A binder for this site on the DUF3800 domain-containing protein from Micromonospora had to reconcile two kinds of chemistry. Prolines, leucines and valines offered nonpolar surface, but lay among charged side chains and backbone groups that are costly to bury without a partner. The binder was a nanobody of 112 residues, numbered here sequentially rather than by an antibody scheme.

The target sequence was: MALHIFADETKERGFLLAAACLDQVALVSARAGIARLVLRGQRSIHFCKERDGRRREILRHLRTLPVEVVLYDATTYRSVKSARDACLRALVADAAKVAAERLVLELDTSSEQADKRLLRRELSLAGIADQLRYDHLRAHDDHMLAIPDAVAWSWAKGGEWQSMVRPLVREVRTL

The starting design was: EVQLVESGGGLVQAGGSLRLSCVASGITISDNNMAWYRQPPGNERDWVATINRLGTYYADSVKGRFTVSRDNAKNTLYLQMNSLEPEDTATYYCWDGDNSIWGQGTLVTVSS

Predicted starting complex, target first:
């Protein structure tokens, strides 16, 4: 078992980080399936920019994947930096418990250097610095990032959108 | 050793019912995200149903006919399948998302 984690945040109703976890044996099929959803002329799925009909189509597909999503809810934090840091600390602790081998964060150039400093420290403290590789990638560099993108947005939006992603959500952890 | 073992598959006529069982050993499945998948002959594995802390969820093709449940005392996940159709013919697999493990599968054949 070799677990890979793909993470993305939403800030629409406070800071929420979605972390999607899959076994590596499922990655090739999942990535191919998501790639087939990308429209001609589109480089990647950006869920907040999709029309509702497309959103439902995308979520219907994502619900079939053997993926678990943990939502780290830092919506009560006043600072984006402190909220993000708390979410990343919790994510590293969970990654250590399951001996995850890879973490992919959606690239945010404004937070990338702070993320790297925090991750270097937290991975070392958790004893997994030599086991877990992390990368900051754009959505078009790894289509798997569509999963946390869609789930984070849908959960924060609430209503029918939250209901559609509930099959994927293992846990909502309030920080 | 951690295992999931499916049983209850077999041959059934269209309109019939079967109950599949998935017995877990070496782990406790209480509150785990558990799911049923199926692989029709010559096709990819499709999602069927999920039970997690938030509720139970079904693929559109089985909604209203299939029910997922678990019995914590027996450490067992169930799939009750009613009003079976030939297109339900598949090998059915149990998945524990918390432990990322699969069972070996049980074959269901629905004849017309």
């Amino acid at each position: 078992m070799a677990l890979h984690i793909f993470a993305d945040e939403t800030k629409e109703r406070g800071f929420l980080l979605a972390a999607a976890c899959l076994d590596q044996v499922a990655l090739v099929s999942a990535r191919a399936g998501i790639a087939r959803l990308v429209l001609r002329g589109q480089r990647s799925i950006h869920f907040c920019k999709e029309r509702d009909g497309r959103r439902r189509e995308i979520l219907r597909h994502l619900r079939t994947l053997p993926v678990e999503v943990v939502l780290y809810d830092a919506t009560t934090y006043r600072s984006v930096k402190s909220a993000r840091d708390a979410c990343l600390r919790a994510l590293v602790a969970d990654a250590a418990k399951v001996a995850a081998e890879r973490l992919v964060l959606e690239l945010d150039t404004s937070s990338e250097q702070a993320d790297k400093r925090l991750l270097r420290r937290e991975l070392s403290l958790a004893g997994i610095a030599d086991q877990l590789r992390y990368d900051h990638l754009r959505a078009h560099d790894d289509h798997m990032l569509a999963i946390p993108d869609a789930v984070a947005w849908s959960w924060a939006k609430g209503g029918e959108w939250q209901s559609m992603v509930r099959p994927l959500v293992r846990e909502v952890r309030t920080l | 050793e951690v295992q999931l073992v499916e049983s209850g598959g077999g041959l059934v006529q269209a309109g019939g019912s079967l109950r599949l069982s998935c017995v877990a050993s070496g782990i406790t499945i209480s509150d785990n995200n558990m799911a049923w998948y199926r692989q029709p002959p010559g096709n990819e594995r499709d999602w069927v149903a999920t039970i997690n802390r938030l509720g139970t969820y079904y693929a559109d093709s089985v909604k209203g006919r299939f029910t997922v449940s678990r019995d914590n005392a027996k450490n067992t996940l169930y799939l009750q399948m009613n009003s079976l159709e030939p297109e339900d013919t598949a090998t059915y697999y149990c998945w524990d998302g918390d432990n990322s493990i699969w069972g070996q599968g049980t074959l269901v054949t629905v004849s017309s």

All structures and changes in binding described here were predicted by computation, and none was observed experimentally. Each candidate was compared with its parent, the best design up to that point.

In the starting model, the binder's CDR2 lay against target W155, R166, P167 and V169, its framework met the stretch from R63 to P66, and its CDR3 reached M1, P66 to E68, and R170.

The first candidate combined G to N at position 97 with N to F at position 99, which likely made it a much looser binder than the parent. These CDR3 residues had only grazed target E68 and M1, respectively. The candidate could not be placed reliably on the target, so the cause, and the share of each edit, remained unknown.

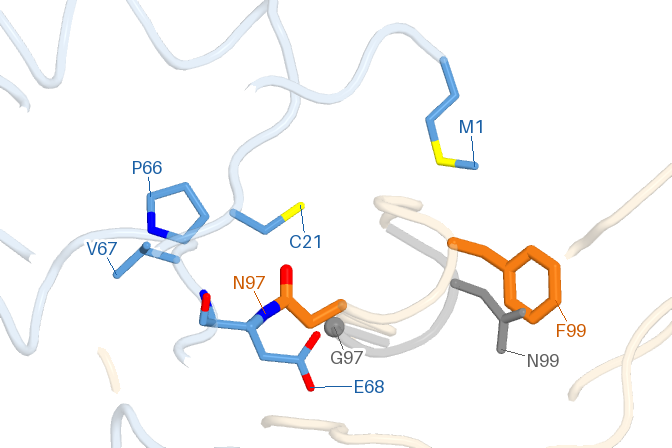
The edits at binder positions 97 and 99 near target M1, P66 and E68, with old side chains in gray, new ones in orange and target residues in blue. Here and below, any dashes link polar atoms that lie close in one sampled model; a bond that most other predictions lack is treated as absent in the text.

According to the model, N to F at position 52 together with L to E at position 54 likely diminished binding greatly. Binder N52 had hydrogen-bonded to the backbone of target R166, while L54 rested on W155, R166 and V169. No dependable pose emerged. Phenylalanine cannot make that bond, and glutamate would put a charge on a partly nonpolar patch, so either edit could have been responsible.

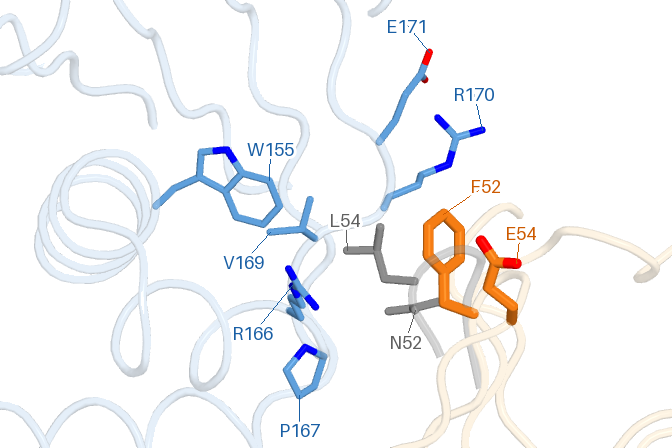
N to F at position 52 and L to E at position 54, overlaid on the parent's pose near target W155, R166 and V169.

Following T to W at position 50, the target was expected to be bound far worse than by the parent. This CDR2 threonine had sat at the edge of contact with target P167. The candidate had no trustworthy placement, perhaps because the gap was too small for an indole ring.

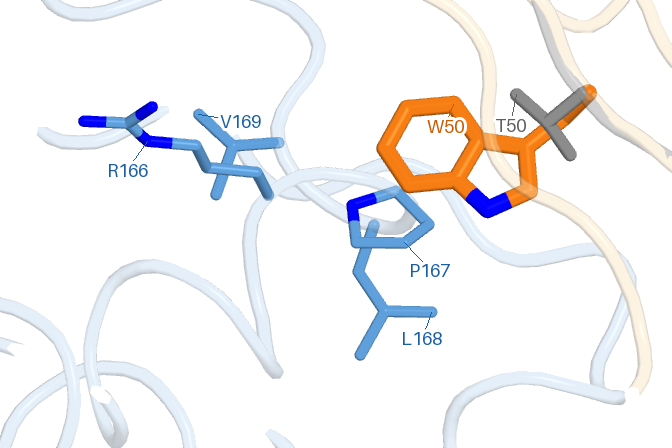
T to W at position 50, overlaid on the parent's pose near target R166 to V169.

Pairing Y to F at position 57 with G to F at position 97 left the predicted interaction about as strong as before. Binder F57 kept the tyrosine's contacts with target R166 and P167, and F97 spread across P66, V67 and E68. Smaller gains appeared elsewhere, but binder D98 lost its backbone hydrogen bond to E68 and its packing against R170, and Y37 left P66. The gains and losses may have cancelled, and the parent was retained.

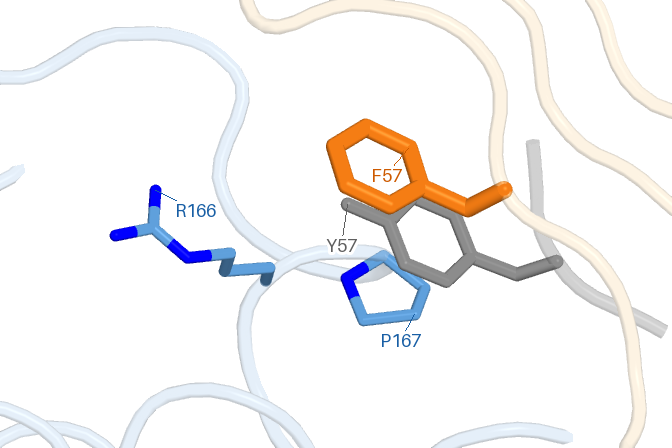
Y to F at position 57 beside target R166 and P167.

Binding was then computed for Y to F at position 57 alone, which neither helped nor hurt appreciably. The ring still lay on target R166 and P167, although binder Y37 again lost contact with P66. The tyrosine hydroxyl therefore seemed to contribute little in this background. The edit was not carried forward.

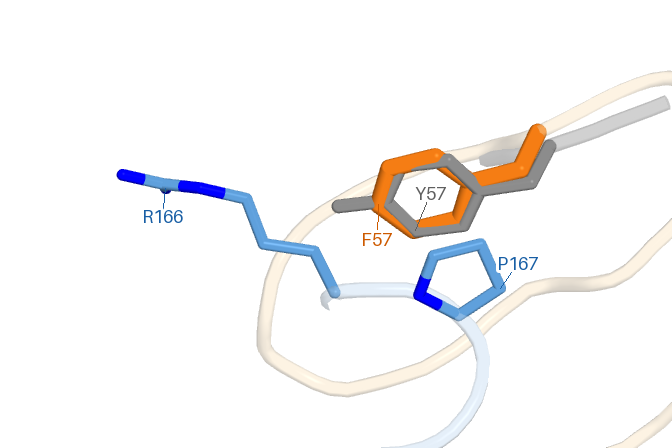
The single edit Y to F at position 57, with target R166 and P167.

For S to F at position 100, the prediction was a large gain in affinity. This CDR3 serine had touched only target M1, whereas phenylalanine also reached L3, C21, L22 and E68. Binder Y37 additionally formed a hydrogen bond to the backbone of T64. The ring presumably covered a mostly nonpolar patch that serine was too short to use. This candidate became the parent.

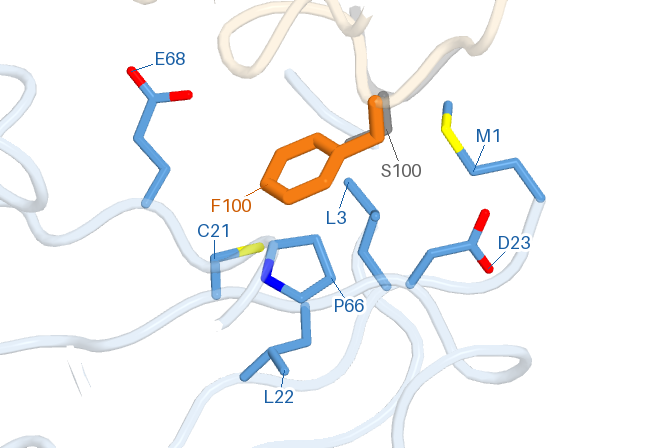
S to F at position 100 among target M1, L3, C21, L22 and E68.

L to I at position 54 likely made a looser binder than the new parent. Leucine had contacted target W155 and R166, but isoleucine kept only R166, suggesting that branching nearer the backbone cost it the reach to W155. Binder Y37 also lost its hold on T64 and P66. A new salt bridge from binder E44 to target R36, and packing of binder W95 on V67, apparently did not compensate.

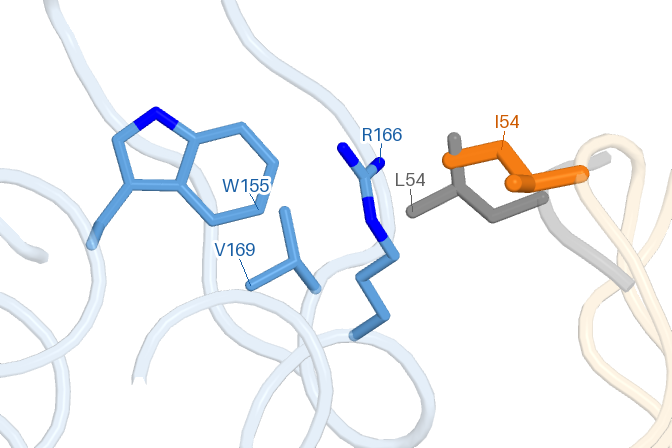
L to I at position 54 near target W155, R166 and V169.

In the model, Y to Q at position 58 with W to M at position 95 likely diminished binding severely. Binder Y58 had only brushed target R63, and glutamine made no stable contact. Methionine still met P66, as tryptophan had, but framework residue Y37 lost T64 and P66, and W47 lost T64. The rigid indole may have supported this part of the interface, though the two edits were not separated.

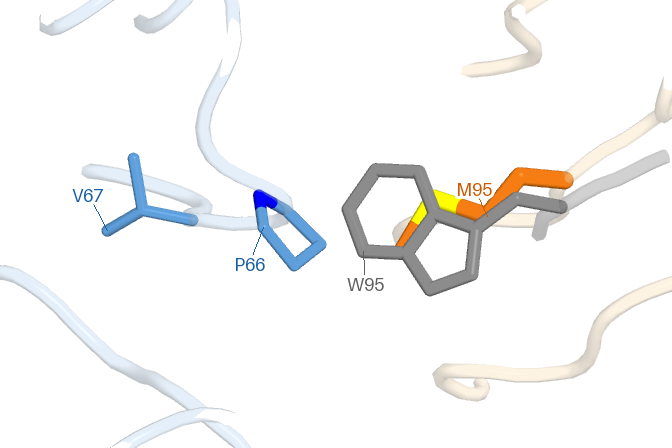
W to M at position 95 beside target P66 and V67.

With L to I at position 54 and Y to F at position 57 combined, the target was predicted to be bound far worse than by the parent. Binder I54 again missed target W155, F57 kept P167 but lost R166, and F100 slipped from M1. The loss exceeded that for isoleucine alone, hinting that an edit tolerated in one background could be costly once nearby packing had weakened.

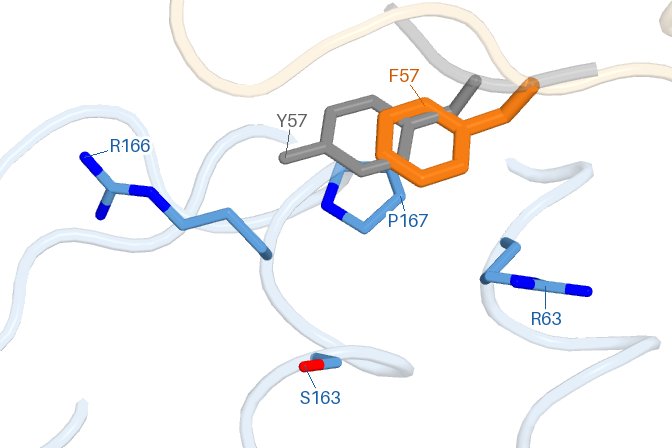
Y to F at position 57 near target R63, S163, R166 and P167.

G to R at position 97 greatly weakened the modelled interaction. Glycine's proximity to target E68 might have suggested room for a salt bridge, but no reliable complex was obtained. Size alone was an incomplete explanation, since phenylalanine had been accommodated here in the starting design.

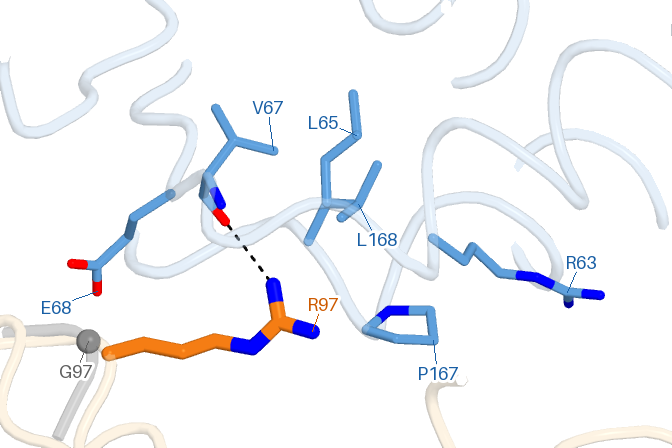
G to R at position 97 near target L65, V67, E68 and L168.

L to G at position 54 with F to Y at position 100 hurt computed binding badly. The former removed the side chain that lay on target W155 and R166, and the latter added a hydroxyl to the ring seated among M1, L3, C21, L22 and E68. Both were plausible liabilities, but the pose was too uncertain to distinguish them.

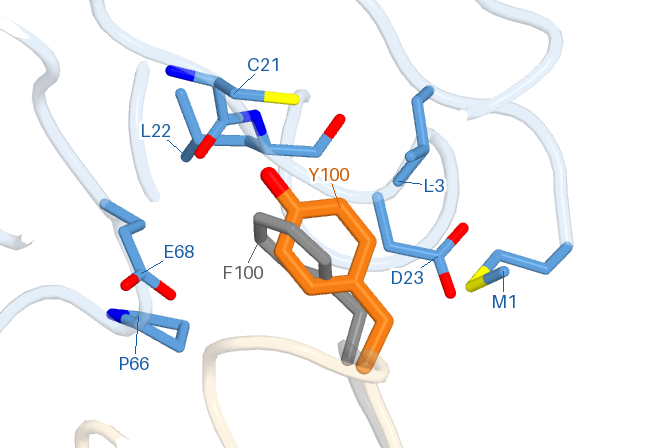
F to Y at position 100, overlaid on the parent's pose among target M1, L3, C21, L22 and E68.

For G to S at position 97, the model indicated a probable large loss in affinity. Serine formed a hydrogen bond to target E68, which glycine had scarcely reached, but binder N33 lost its contact with E68 and Y37 left P66. These shifts did not readily explain so large a loss. Taken with the asparagine and arginine candidates, the result suggested that polar side chains suited this position poorly.

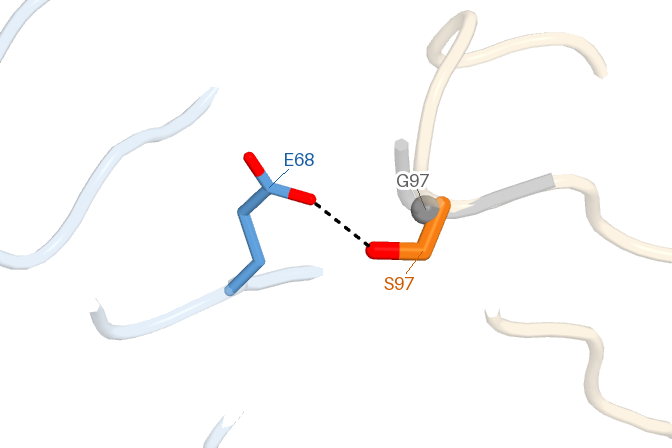
G to S at position 97 beside target E68.

N to L at position 33 with F to K at position 100 likely made a tighter binder than the parent. In CDR1, asparagine had contacted target E68 and hydrogen-bonded to the backbone of P167, whereas leucine packed against L168 and R170. Lysine retained the contacts with M1, L3, C21 and L22 and formed a salt bridge with E68, its methylene chain apparently standing in for the ring. Binder N52 gained a hydrogen bond to the backbone of V169, W95 met V67, and D98 no longer lay close to the like charge of E68. Neither edit could be credited alone, and both passed into the new parent.

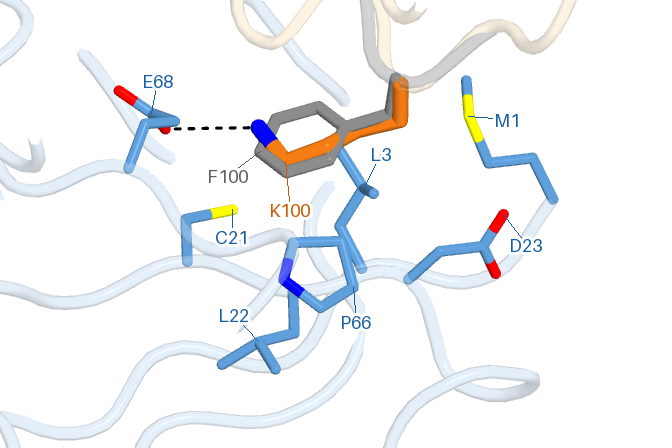
F to K at position 100 among target M1, L3, C21, L22 and E68.

By the model's account, L to W at position 33 with K to Y at position 100 likely reduced binding sharply. No credible pose was found. Tryptophan may have been too bulky for the leucine's place against target L168 and R170, and tyrosine lacked the charge to pair with E68.

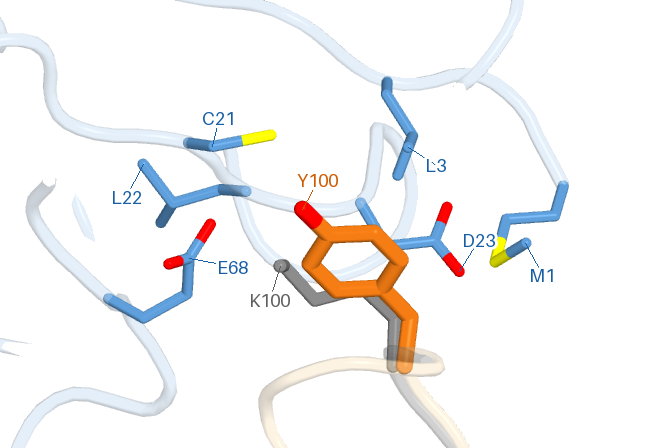
K to Y at position 100, overlaid on the parent's pose near target M1, L3, C21, L22 and E68.

After Y to W at position 57 and K to R at position 100, the target was expected to be bound much less well. Binder W57 still covered target R166 and P167, but elsewhere in CDR2, T50 lost P167, N52 lost its bond to V169, and L54 lost W155. Arginine preserved the salt bridge with E68, yet packed only on L3 and came near the like charge of target R170. Keeping aromaticity and charge was seemingly not enough when shape changed.

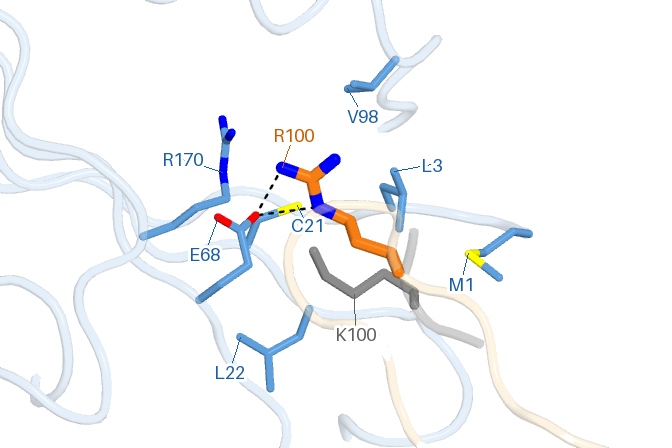
K to R at position 100 near target L3, E68 and R170.

D to Y at position 98 with K to N at position 100 strongly weakened the predicted interaction. These edits removed the charges that had formed salt bridges with target R170 and E68, respectively, and asparagine was probably too short for the patch around L3 and C21. The candidate could not be positioned with confidence, so these explanations remained inferences.

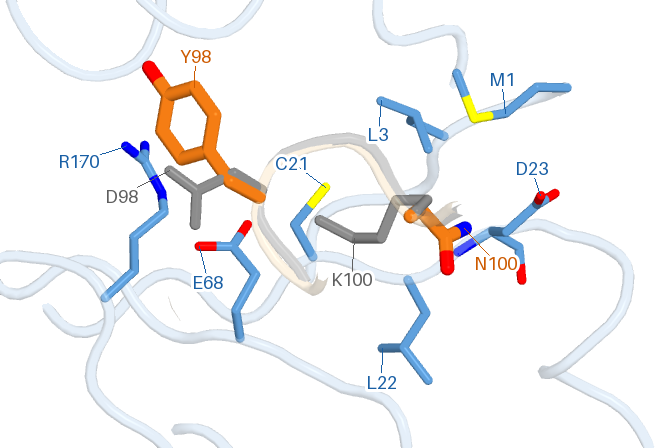
D to Y at position 98 and K to N at position 100, overlaid on the parent's pose near target L3, E68 and R170.

The best design overall carried N to L at position 33 and S to K at position 100, the latter by way of phenylalanine. Its interface was modelled with confidence, and it was predicted to bind far better than the starting design.

Its sequence was: EVQLVESGGGLVQAGGSLRLSCVASGITISDNLMAWYRQPPGNERDWVATINRLGTYYADSVKGRFTVSRDNAKNTLYLQMNSLEPEDTATYYCWDGDNKIWGQGTLVTVSS

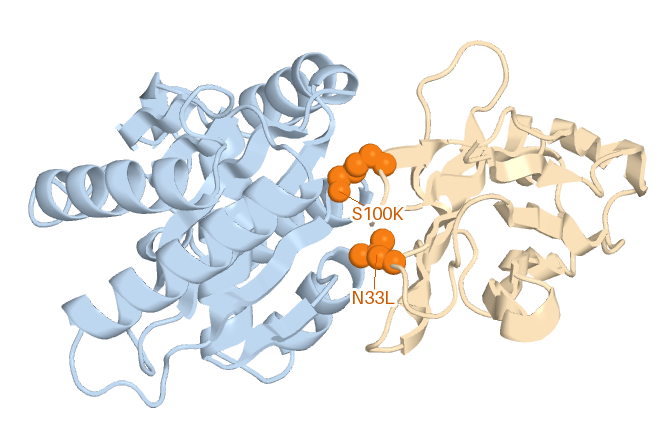
The final complex, with the target in pale blue, the binder in pale orange and the side chains that differed from the start as orange spheres.

The predictions favored, most clearly, a side chain at binder position 100 able to cover target M1, L3, C21 and L22. Phenylalanine did so, and lysine, accompanied by leucine at position 33 against L168 and R170, also paired with E68. In CDR2, the favored design kept a small residue at position 50, asparagine at 52 for the target backbone, leucine at 54 to reach W155, and an aromatic ring at 57 over R166 and P167. Binder D98 paired with R170, while Y37, W47, W95 and W102 held the stretch from R63 to V67.

The predictions disfavored tryptophan at position 50, isoleucine at 54, and serine or arginine in place of glycine at 97. Tyrosine, arginine and asparagine at position 100 also fared poorly, though always alongside another edit. Overall, they favored covering the nonpolar patches and pairing the adjacent charges without disturbing the packing already in place.